# Substitutions in a minibinder against an HxlR-like helix-turn-helix protein

The target was an HxlR-like helix-turn-helix family protein from Bacillales.

Target sequence: MIDGVLKILSGKWSLPVLAELVHGKKRFNQLKRSLGNVNAKALSDTLKHLESHGIIQRQVVFTVPVTVEYSLTEKGQSFRAVFHEMGRWGEQWNQE

Starting binder sequence: DEEDENLDEFEFFLAVATPVVRAAAAAQDNGEPAMSDAAIDRLAERESRRRIRRWRRRGKSGFVRFVLRLSRRLYHRVMAQ

Predicted complex (target, then binder):
Amino acid sequence: MIDGVLKILSGKWSLPVLAELVHGKKRFNQLKRSLGNVNAKALSDTLKHLESHGIIQRQVVFTVPVTVEYSLTEKGQSFRAVFHEMGRWGEQWNQE
Amino acid sequence: DEEDENLDEFEFFLAVATPVVRAAAAAQDNGEPAMSDAAIDRLAERESRRRIRRWRRRGKSGFVRFVLRLSRRLYHRVMAQ
């Protein structure tokens, strides 16, 4: 768990993408706009990285035109429980 | 106290660390050198001043310290990529 969290969190744009998705699903261009100076390749690579770890999911929505949305999976949402426990342990065990 | 204006621990971490990671990404894109650890901490403190102060007053100083250290580690990991 800790190794997986650190690996995911060390991606160049991983945290900013997660910060956007905590509040709901987003399309590629919504993410790119919110993150500012991220280029499309870097964002695409970050999304593939997060998807490969099961943290986000990519969904095709059949609108006109067809759109693609990104959202946190159940595994991605579990970061909340992880950080909650680390907060408790940090105060209890005088960890970093 | 868990109600720091609707932020849980993960959301607090994301809010504090995001500007730090974005600074690293921007520095890489611009070919700029890495900031010192002290400068990274000052950036995080400046960008999240009210949020960090509030969490410290609620007795969460240990968690704040952990978040700042994790943010520095992430900064350096991004810069090393």
């Amino acid at each position: 768990m800790i190794d997986g969290v650190l690996k995911i969190l060390s991606g160049k744009w991983s945290l900013p993408v997660l910060a956007e998705l905590v509040h709901g699903k987003k399309r590629f261009n919504q993410l790119k706009r919110s993150l500012g100076n991220v280029n499309a390749k870097a964002l695409s690579d970050t999304l593939k990285h997060l998807e490969s770890h099961g943290i986000i999911q990519r969904q095709v929505v059949f609108t006109v035109p067809v759109t693609v949305e990104y959202s946190l999976t159940e595994k991605g949402q579990s970061f909340r429980a992880v950080f909650h426990e680390m907060g408790r342990w940090g105060e209890q065990w005088n960890q970093e | 106290d868990e109600e720091d204006e609707n932020l849980d621990e993960f959301e607090f971490f994301l809010a504090v660390a995001t500007p730090v990671v974005r600074a690293a990404a921007a520095a890489q894109d611009n070919g700029e050198p890495a900031m010192s650890d002290a400068a990274i901490d000052r950036l995080a403190e400046r960008e999240s001043r009210r949020r960090i102060r509030r969490w410290r007053r609620r007795g969460k100083s240990g968690f704040v310290r952990f978040v700042l250290r994790l943010s520095r580690r992430l900064y350096h990991r991004v810069m090393a990529q």

All structures and outcomes described here are computed predictions, and none has been checked by experiment.

## 1. Asp8 to Glu

Computed binding went down when binder Asp8 was changed to Glu. From the loop before helix 1, the aspartate had formed a salt bridge with target Arg80, whereas the glutamate found no lasting partner. Binder Glu11 also lost its bridge to that arginine, although binder Asn6 and Leu7 now touched it. Since the charge was unchanged, the extra methylene probably spoiled the local geometry.

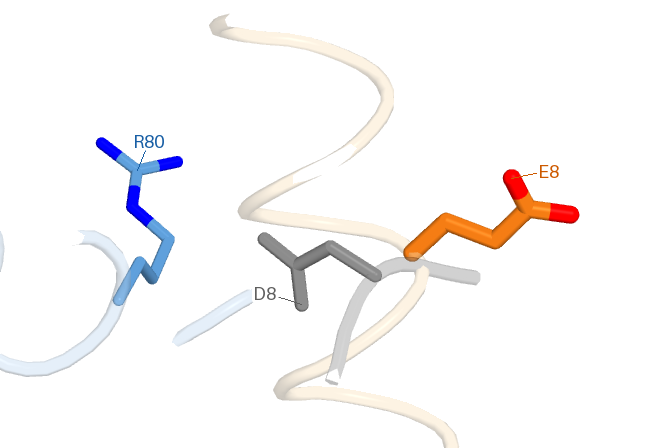
Binder Asp8 to Glu beside target Arg80, with the old side chain in gray, the new one in orange and the target in blue. In every panel, a dashed line is a polar contact in that particular model; the text counts only contacts that most of the models share.

## 2. Phe10 to Ile and Arg69 to Asn

Changing binder Phe10 to Ile and Arg69 to Asn decreased predicted affinity. The phenyl ring on helix 1 had spanned target Val22, Phe79, Arg80 and Phe83, and the smaller isoleucine no longer reached Val22. Position 69, on helix 3, had no consistent target contact in either form. Losing the ring seemed the likelier cause, though the substitutions were not tested separately.

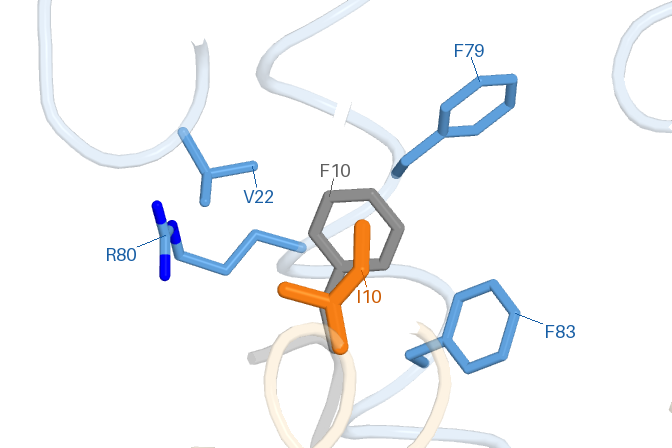
Binder Phe10 to Ile among target Val22, Phe79, Arg80 and Phe83.

## 3. Glu9 to Pro and Arg22 to Leu

Two substitutions in binder helix 1, Glu9 to Pro and Arg22 to Leu, were together predicted to be deleterious. Proline stayed against target Phe83 and His84, but without the glutamate's charge or its hydrogen bond to His84. Leucine only grazed target Trp13 and Pro16 and could not replace the arginine's hydrogen bond to the backbone of target Leu35. Either substitution could have been responsible.

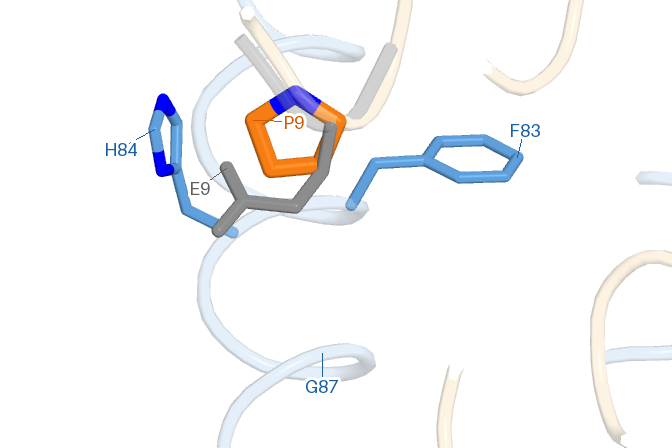
Binder Glu9 to Pro near target Phe83, His84 and Gly87.

## 4. Val78 to Tyr

With binder Val78 changed to Tyr, predicted affinity increased, and this variant became the parent. Near the end of helix 3, valine had touched only target Lys12, while tyrosine also lay against Gly11. Glycine leaves the backbone accessible, so a flat ring may have covered this target loop more fully. Nearby, binder Arg77 gained contact with target Lys7, and binder Gln81 lost its hydrogen bond to the backbone of target Ser10.

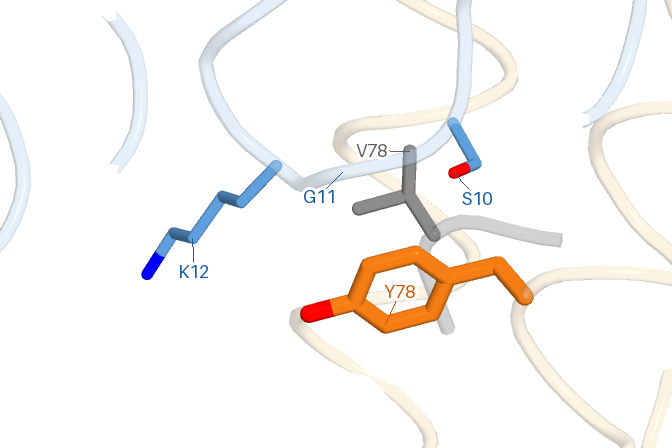
Binder Val78 to Tyr alongside target Ser10, Gly11 and Lys12.

## 5. Val21 to Asn and Arg77 to Met

The combination of binder Val21 to Asn and Arg77 to Met was predicted to be about neutral, and was not kept. On helix 1, asparagine replaced the valine's marginal contacts with a hydrogen bond to the backbone of target Gly11. On helix 3, methionine retained target Leu6 and Lys7 but lost Ser10. Hydrophobic contacts also shifted elsewhere, so gains and losses may have cancelled.

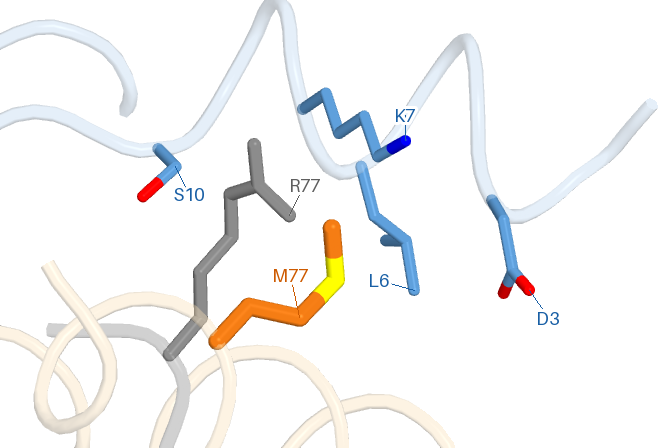
Binder Arg77 to Met with target Asp3, Leu6, Lys7 and Ser10.

## 6. Glu9 to Asn

On its own, binder Glu9 to Asn decreased predicted affinity. Asparagine still rested on target Phe83 and His84, but its hydrogen bond went to the Phe83 backbone instead of to His84. With the packing partners preserved, one plausible explanation was the missing negative charge. Acidic residues tend to stabilize the start of a helix, which was where this one sat.

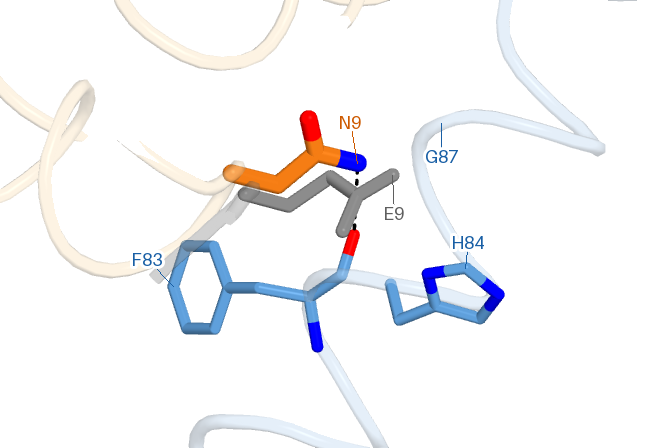
Binder Glu9 to Asn next to target Phe83, His84 and Gly87.

## 7. Leu70 to Tyr and Arg73 to Leu

When binder helix 3 carried Leu70 to Tyr and Arg73 to Leu, computed binding went down. Leu70 had linked target Leu6 and Phe83, whereas tyrosine touched Ile2 and Leu6. Position 73 stayed against target Leu6, and binder Phe13 lost target Leu15. The bulkier ring may have fitted poorly between the target helices, but removing the arginine could also have mattered.

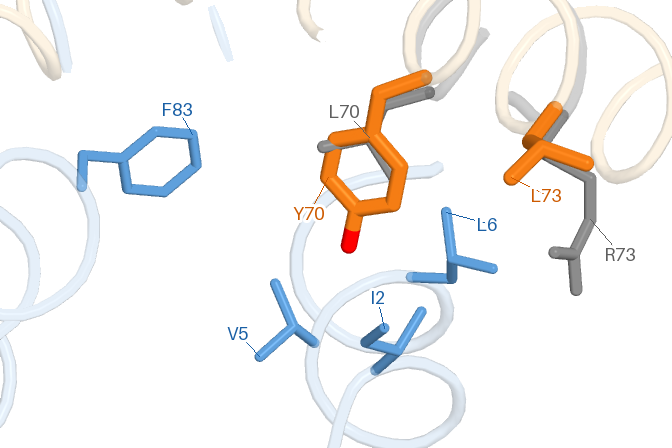
Binder Leu70 to Tyr and Arg73 to Leu with target Ile2, Val5, Leu6 and Phe83.

## 8. Glu9 to Gln and Ala17 to Met

Pairing binder Glu9 to Gln with Ala17 to Met was predicted to be strongly deleterious. The complex could not be modelled reliably, leaving only the parent's contacts as a guide. Glutamine removed the charge beside target His84, while methionine added bulk where alanine had just brushed target Leu15. Crowding beneath helix 1 might have compounded the loss of charge.

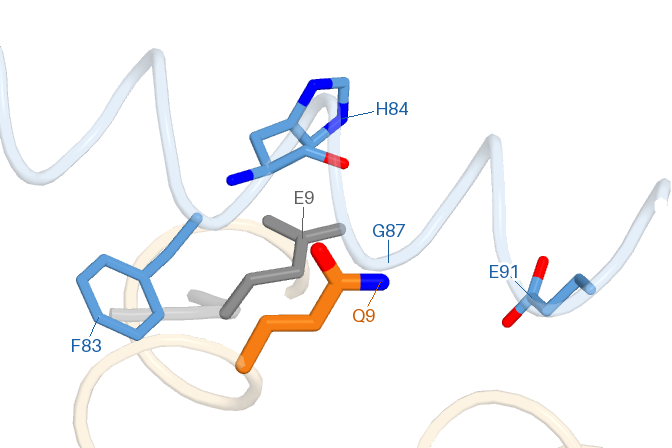
Binder Glu9 to Gln with target Phe83, His84, Gly87 and Glu91.

## 9. Phe10 to Ile and Leu14 to Phe

Predicted affinity decreased sharply with binder Phe10 to Ile plus Leu14 to Phe, and no dependable binding arrangement emerged. In the parent, these residues had formed a hydrophobic ridge on helix 1, with Leu14 against target Leu15, Leu18 and Ala19. Ile10 had accompanied a milder loss in variant 2, which suggested, without proving, that a rigid ring at position 14 was hard to accommodate.

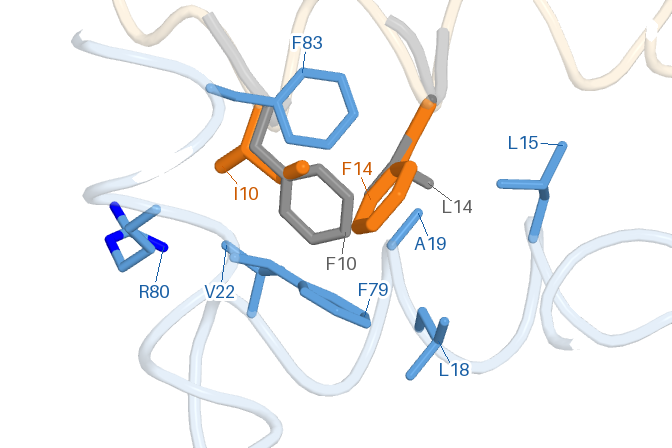
Binder Leu14 to Phe and Phe10 to Ile facing target Leu15, Leu18, Ala19, Val22 and Phe83.

## 10. Glu11 to Leu and Leu70 to Met

Binder Glu11 to Leu together with Leu70 to Met sent computed binding down steeply. Leu11, on helix 1, still touched target Val22 but could not form the salt bridge with target Arg80, and binder Asp8 lost its bridge too. Met70 left target Phe83 and only skimmed Ile2 and Leu6. The variant probably suffered from lost charge pairing, looser packing or both.

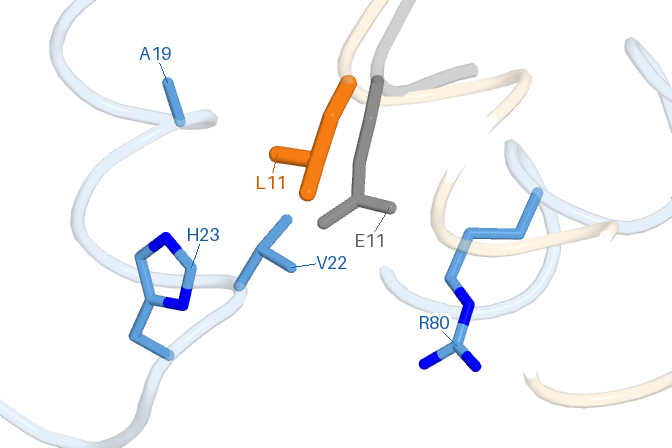
Binder Glu11 to Leu near target Ala19, Val22, His23 and Arg80.

## 11. Lys60 to Met

The single binder substitution Lys60 to Met was predicted to be deleterious. Both side chains made only glancing contact from helix 3 to target Glu91, so the contacts did not explain the result. Lysine may have supplied a longer-range attraction to the glutamate that neutral methionine lacked.

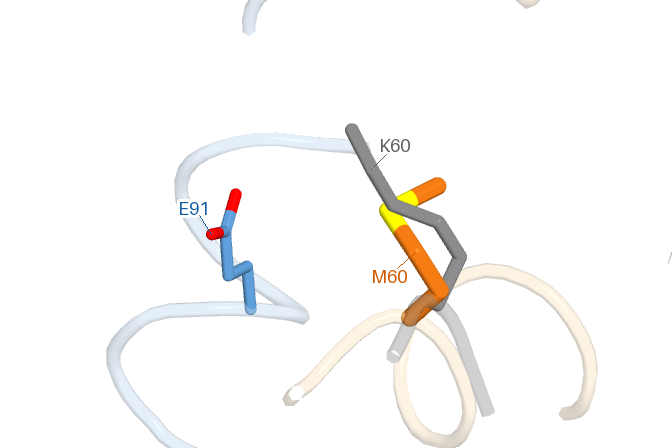
Binder Lys60 to Met opposite target Glu91.

## 12. Phe13 to Pro

Changing binder Phe13 to Pro caused a large decrease in predicted affinity, and the binder's placement became uncertain. The phenylalanine had occupied a hydrophobic patch formed by target Leu9, Leu15 and Phe83. Proline is much smaller and lacks the backbone NH used in helical hydrogen bonding, so it likely both vacated that patch and distorted helix 1.

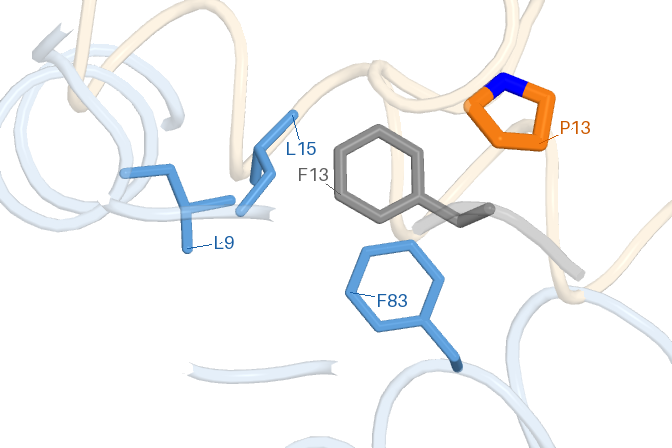
Binder Phe13 to Pro, superimposed on the parent's pose, with target Leu9, Leu15 and Phe83.

## 13. Phe10 to Tyr and Leu74 to Phe

With binder Phe10 to Tyr and Leu74 to Phe, computed binding went down a long way. Tyrosine kept the same target partners, and Phe74 on helix 3 added target Ser10 to Leu6 and Leu9. However, binder Phe13 lost target Leu9, and binder Leu70 lost target Leu6. The larger residue at 74 may have displaced its neighbors, or the tyrosine hydroxyl may have been costly to bury.

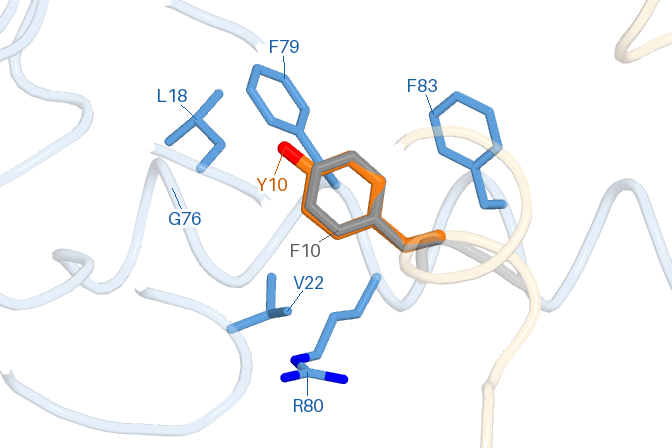
Binder Phe10 to Tyr among target Leu18, Val22, Phe79, Arg80 and Phe83.

## 14. Ala25 to Ile and Phe66 to Ile

Binder Ala25 to Ile and Phe66 to Ile were jointly predicted to be beneficial, and both joined Tyr78 in the parent. On helix 1, Ile25 reached target Trp13 as well as Lys12. On helix 3, Ile66 kept target Met86 and added Trp89. Binder Leu14 also gained target Val22, and binder Arg22 regained its hydrogen bond to the backbone of target Leu35. Aliphatic packing against the tryptophans plausibly helped, although neither substitution could be credited alone.

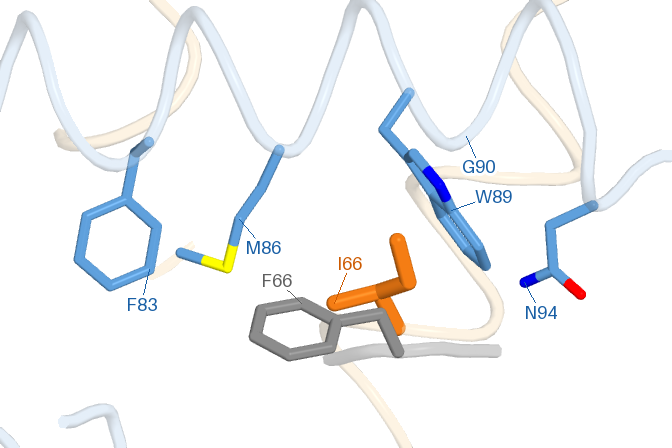
Binder Phe66 to Ile beside target Phe83, Met86 and Trp89.

## 15. Arg65 to Tyr and Tyr78 to Glu

Introducing Arg65 to Tyr and Tyr78 to Glu into binder helix 3 decreased predicted affinity. Arg65 had hydrogen-bonded to the backbone of target Asn94 and Glu96, while its replacement simply leaned on Gln95. In this parent, Tyr78 had hydrogen-bonded to the backbone of target Leu9, Gly11 and Lys12, but glutamate made little contact there. A carboxylate cannot donate hydrogen bonds and may have suited that backbone poorly, though either site could account for the loss.

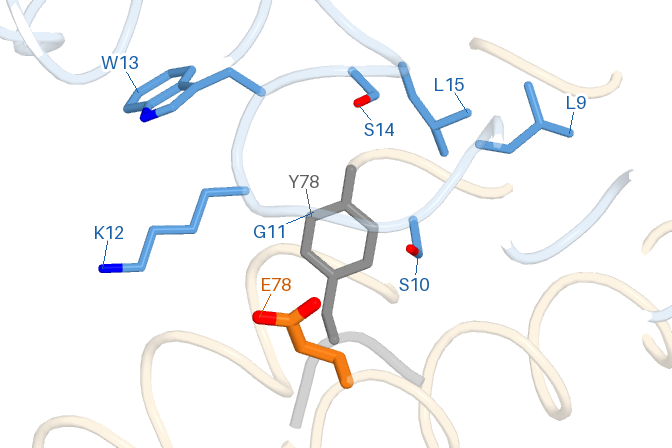
Binder Tyr78 to Glu along the target segment from Leu9 to Leu15.

## 16. Glu9 to Asp and Tyr78 to Val

When binder Glu9 to Asp was combined with Tyr78 to Val, computed binding went up, making this the new parent. Aspartate kept the negative charge and touched target Phe83, but lost His84. The restored valine touched only target Lys12. Elsewhere, binder Gln28 gained a hydrogen bond to target Lys12, and binder Leu70 exchanged target Met86 for Ile2.

Both substituted positions lost interactions, so their contacts did not explain the gain. Tyrosine's advantage over valine in variant 4 hinted at a role for Asp9, but that comparison had been made in a different background.

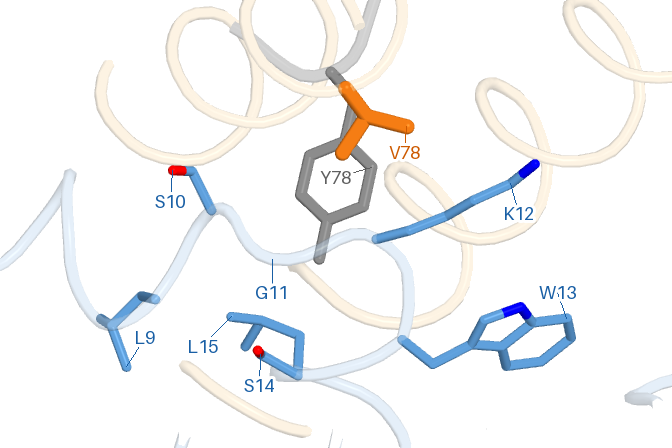
Binder Tyr78 to Val beside target residues Leu9 through Leu15.

## 17. Glu45 to Arg

Binder Glu45 to Arg left predicted affinity essentially unchanged, and the parent was retained. Neither side chain engaged the target from this position on helix 2, which was probably why even a charge reversal was tolerated.

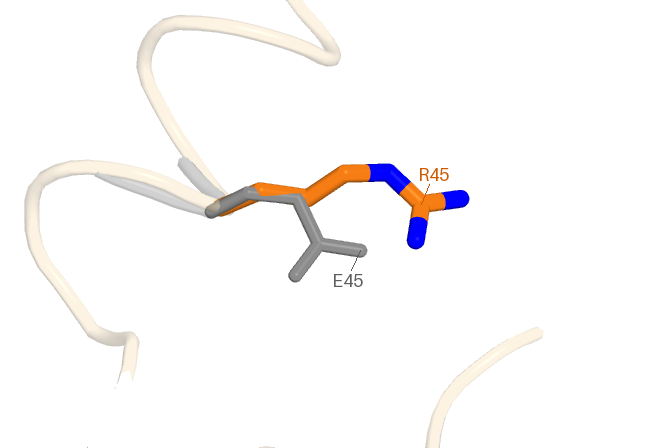
Binder Glu45 to Arg, with no target residue near enough to be shown.

## 18. Lys60 to Arg

Changing binder Lys60 to Arg was predicted to be roughly neutral, so lysine stayed. Arginine kept the contact with target Glu91 and added a salt bridge to it, while binder Asp9 picked up target His84. Taken with the methionine variant, this suggested that positive charge mattered more here than which residue supplied it.

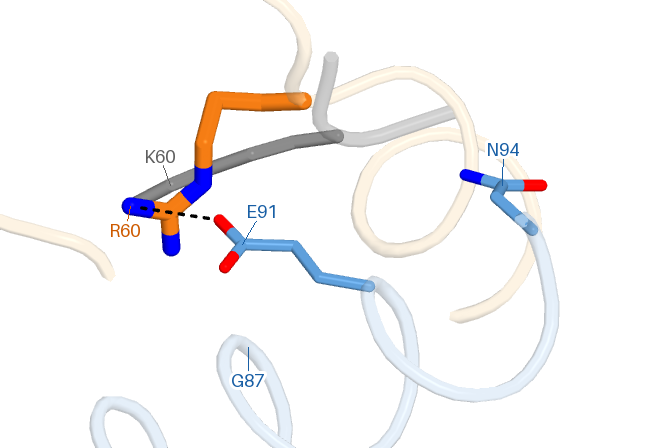
Binder Lys60 to Arg near target Gly87, Glu91 and Asn94.

## 19. Leu14 to Trp and Leu74 to Ser

Binder Leu14 to Trp with Leu74 to Ser was predicted to be severely deleterious, and gave no trustworthy model of the complex. Leu14 had fitted against target Leu15, Leu18, Ala19 and Val22, and Leu74 against target Leu6, Leu9, Ser10 and Leu15. Tryptophan may have overfilled the first site, while small, polar serine may have left the second uncovered.

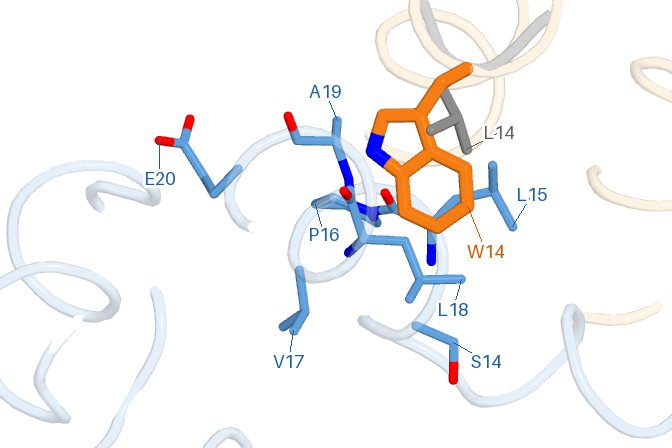
Binder Leu14 to Trp, superimposed on the parent's pose, with target Leu15, Leu18, Ala19 and their neighbors.

## The best design and what the target favors

Variant 16 was the best overall, with a confidently modelled interface and predicted affinity far above that of the start. It carried Glu9 to Asp, Ala25 to Ile and Phe66 to Ile, with position 78 back at valine.

Final binder sequence: DEEDENLDDFEFFLAVATPVVRAAIAAQDNGEPAMSDAAIDRLAERESRRRIRRWRRRGKSGFVRIVLRLSRRLYHRVMAQ

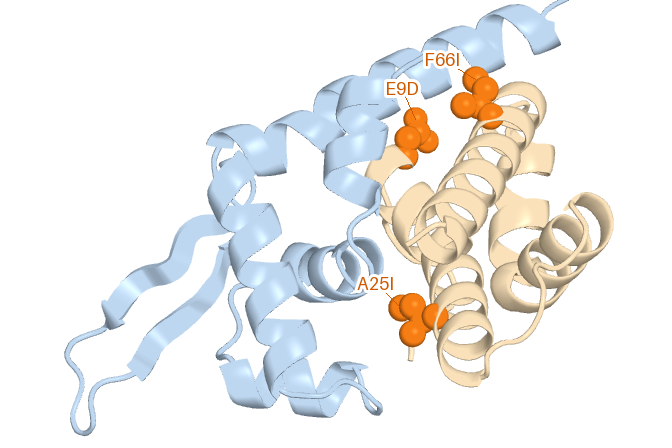
The final complex, with the target in pale blue, the binder in pale orange and the side chains that differ from the start as orange spheres.

The predictions favored a closely fitted hydrophobic face built from binder helices 1 and 3. Binder Phe10, Phe13 and Leu14 covered the target surface around Leu15, Val22 and Phe83, while binder Phe63, Leu70 and Leu74 extended from target Phe83 to Leu6 and Leu9. Isoleucines at binder positions 25 and 66, favored as a pair, reached target Trp13 and Trp89.

Around that core, the preferred designs had complementary charges: binder Asp8 and Glu11 at target Arg80, binder Asp29 at target Lys12, and Lys or Arg at binder position 60 near target Glu91. They also kept an acidic residue at binder position 9, and Val or Tyr at 78.

The predictions argued against lengthening binder Asp8, removing the charge at 9 or 60, and putting proline at 13. On the weaker evidence of paired substitutions, they also favored leaving binder Phe10 and Glu11 alone and avoiding aromatic replacements for the leucines at 14, 70 and 74.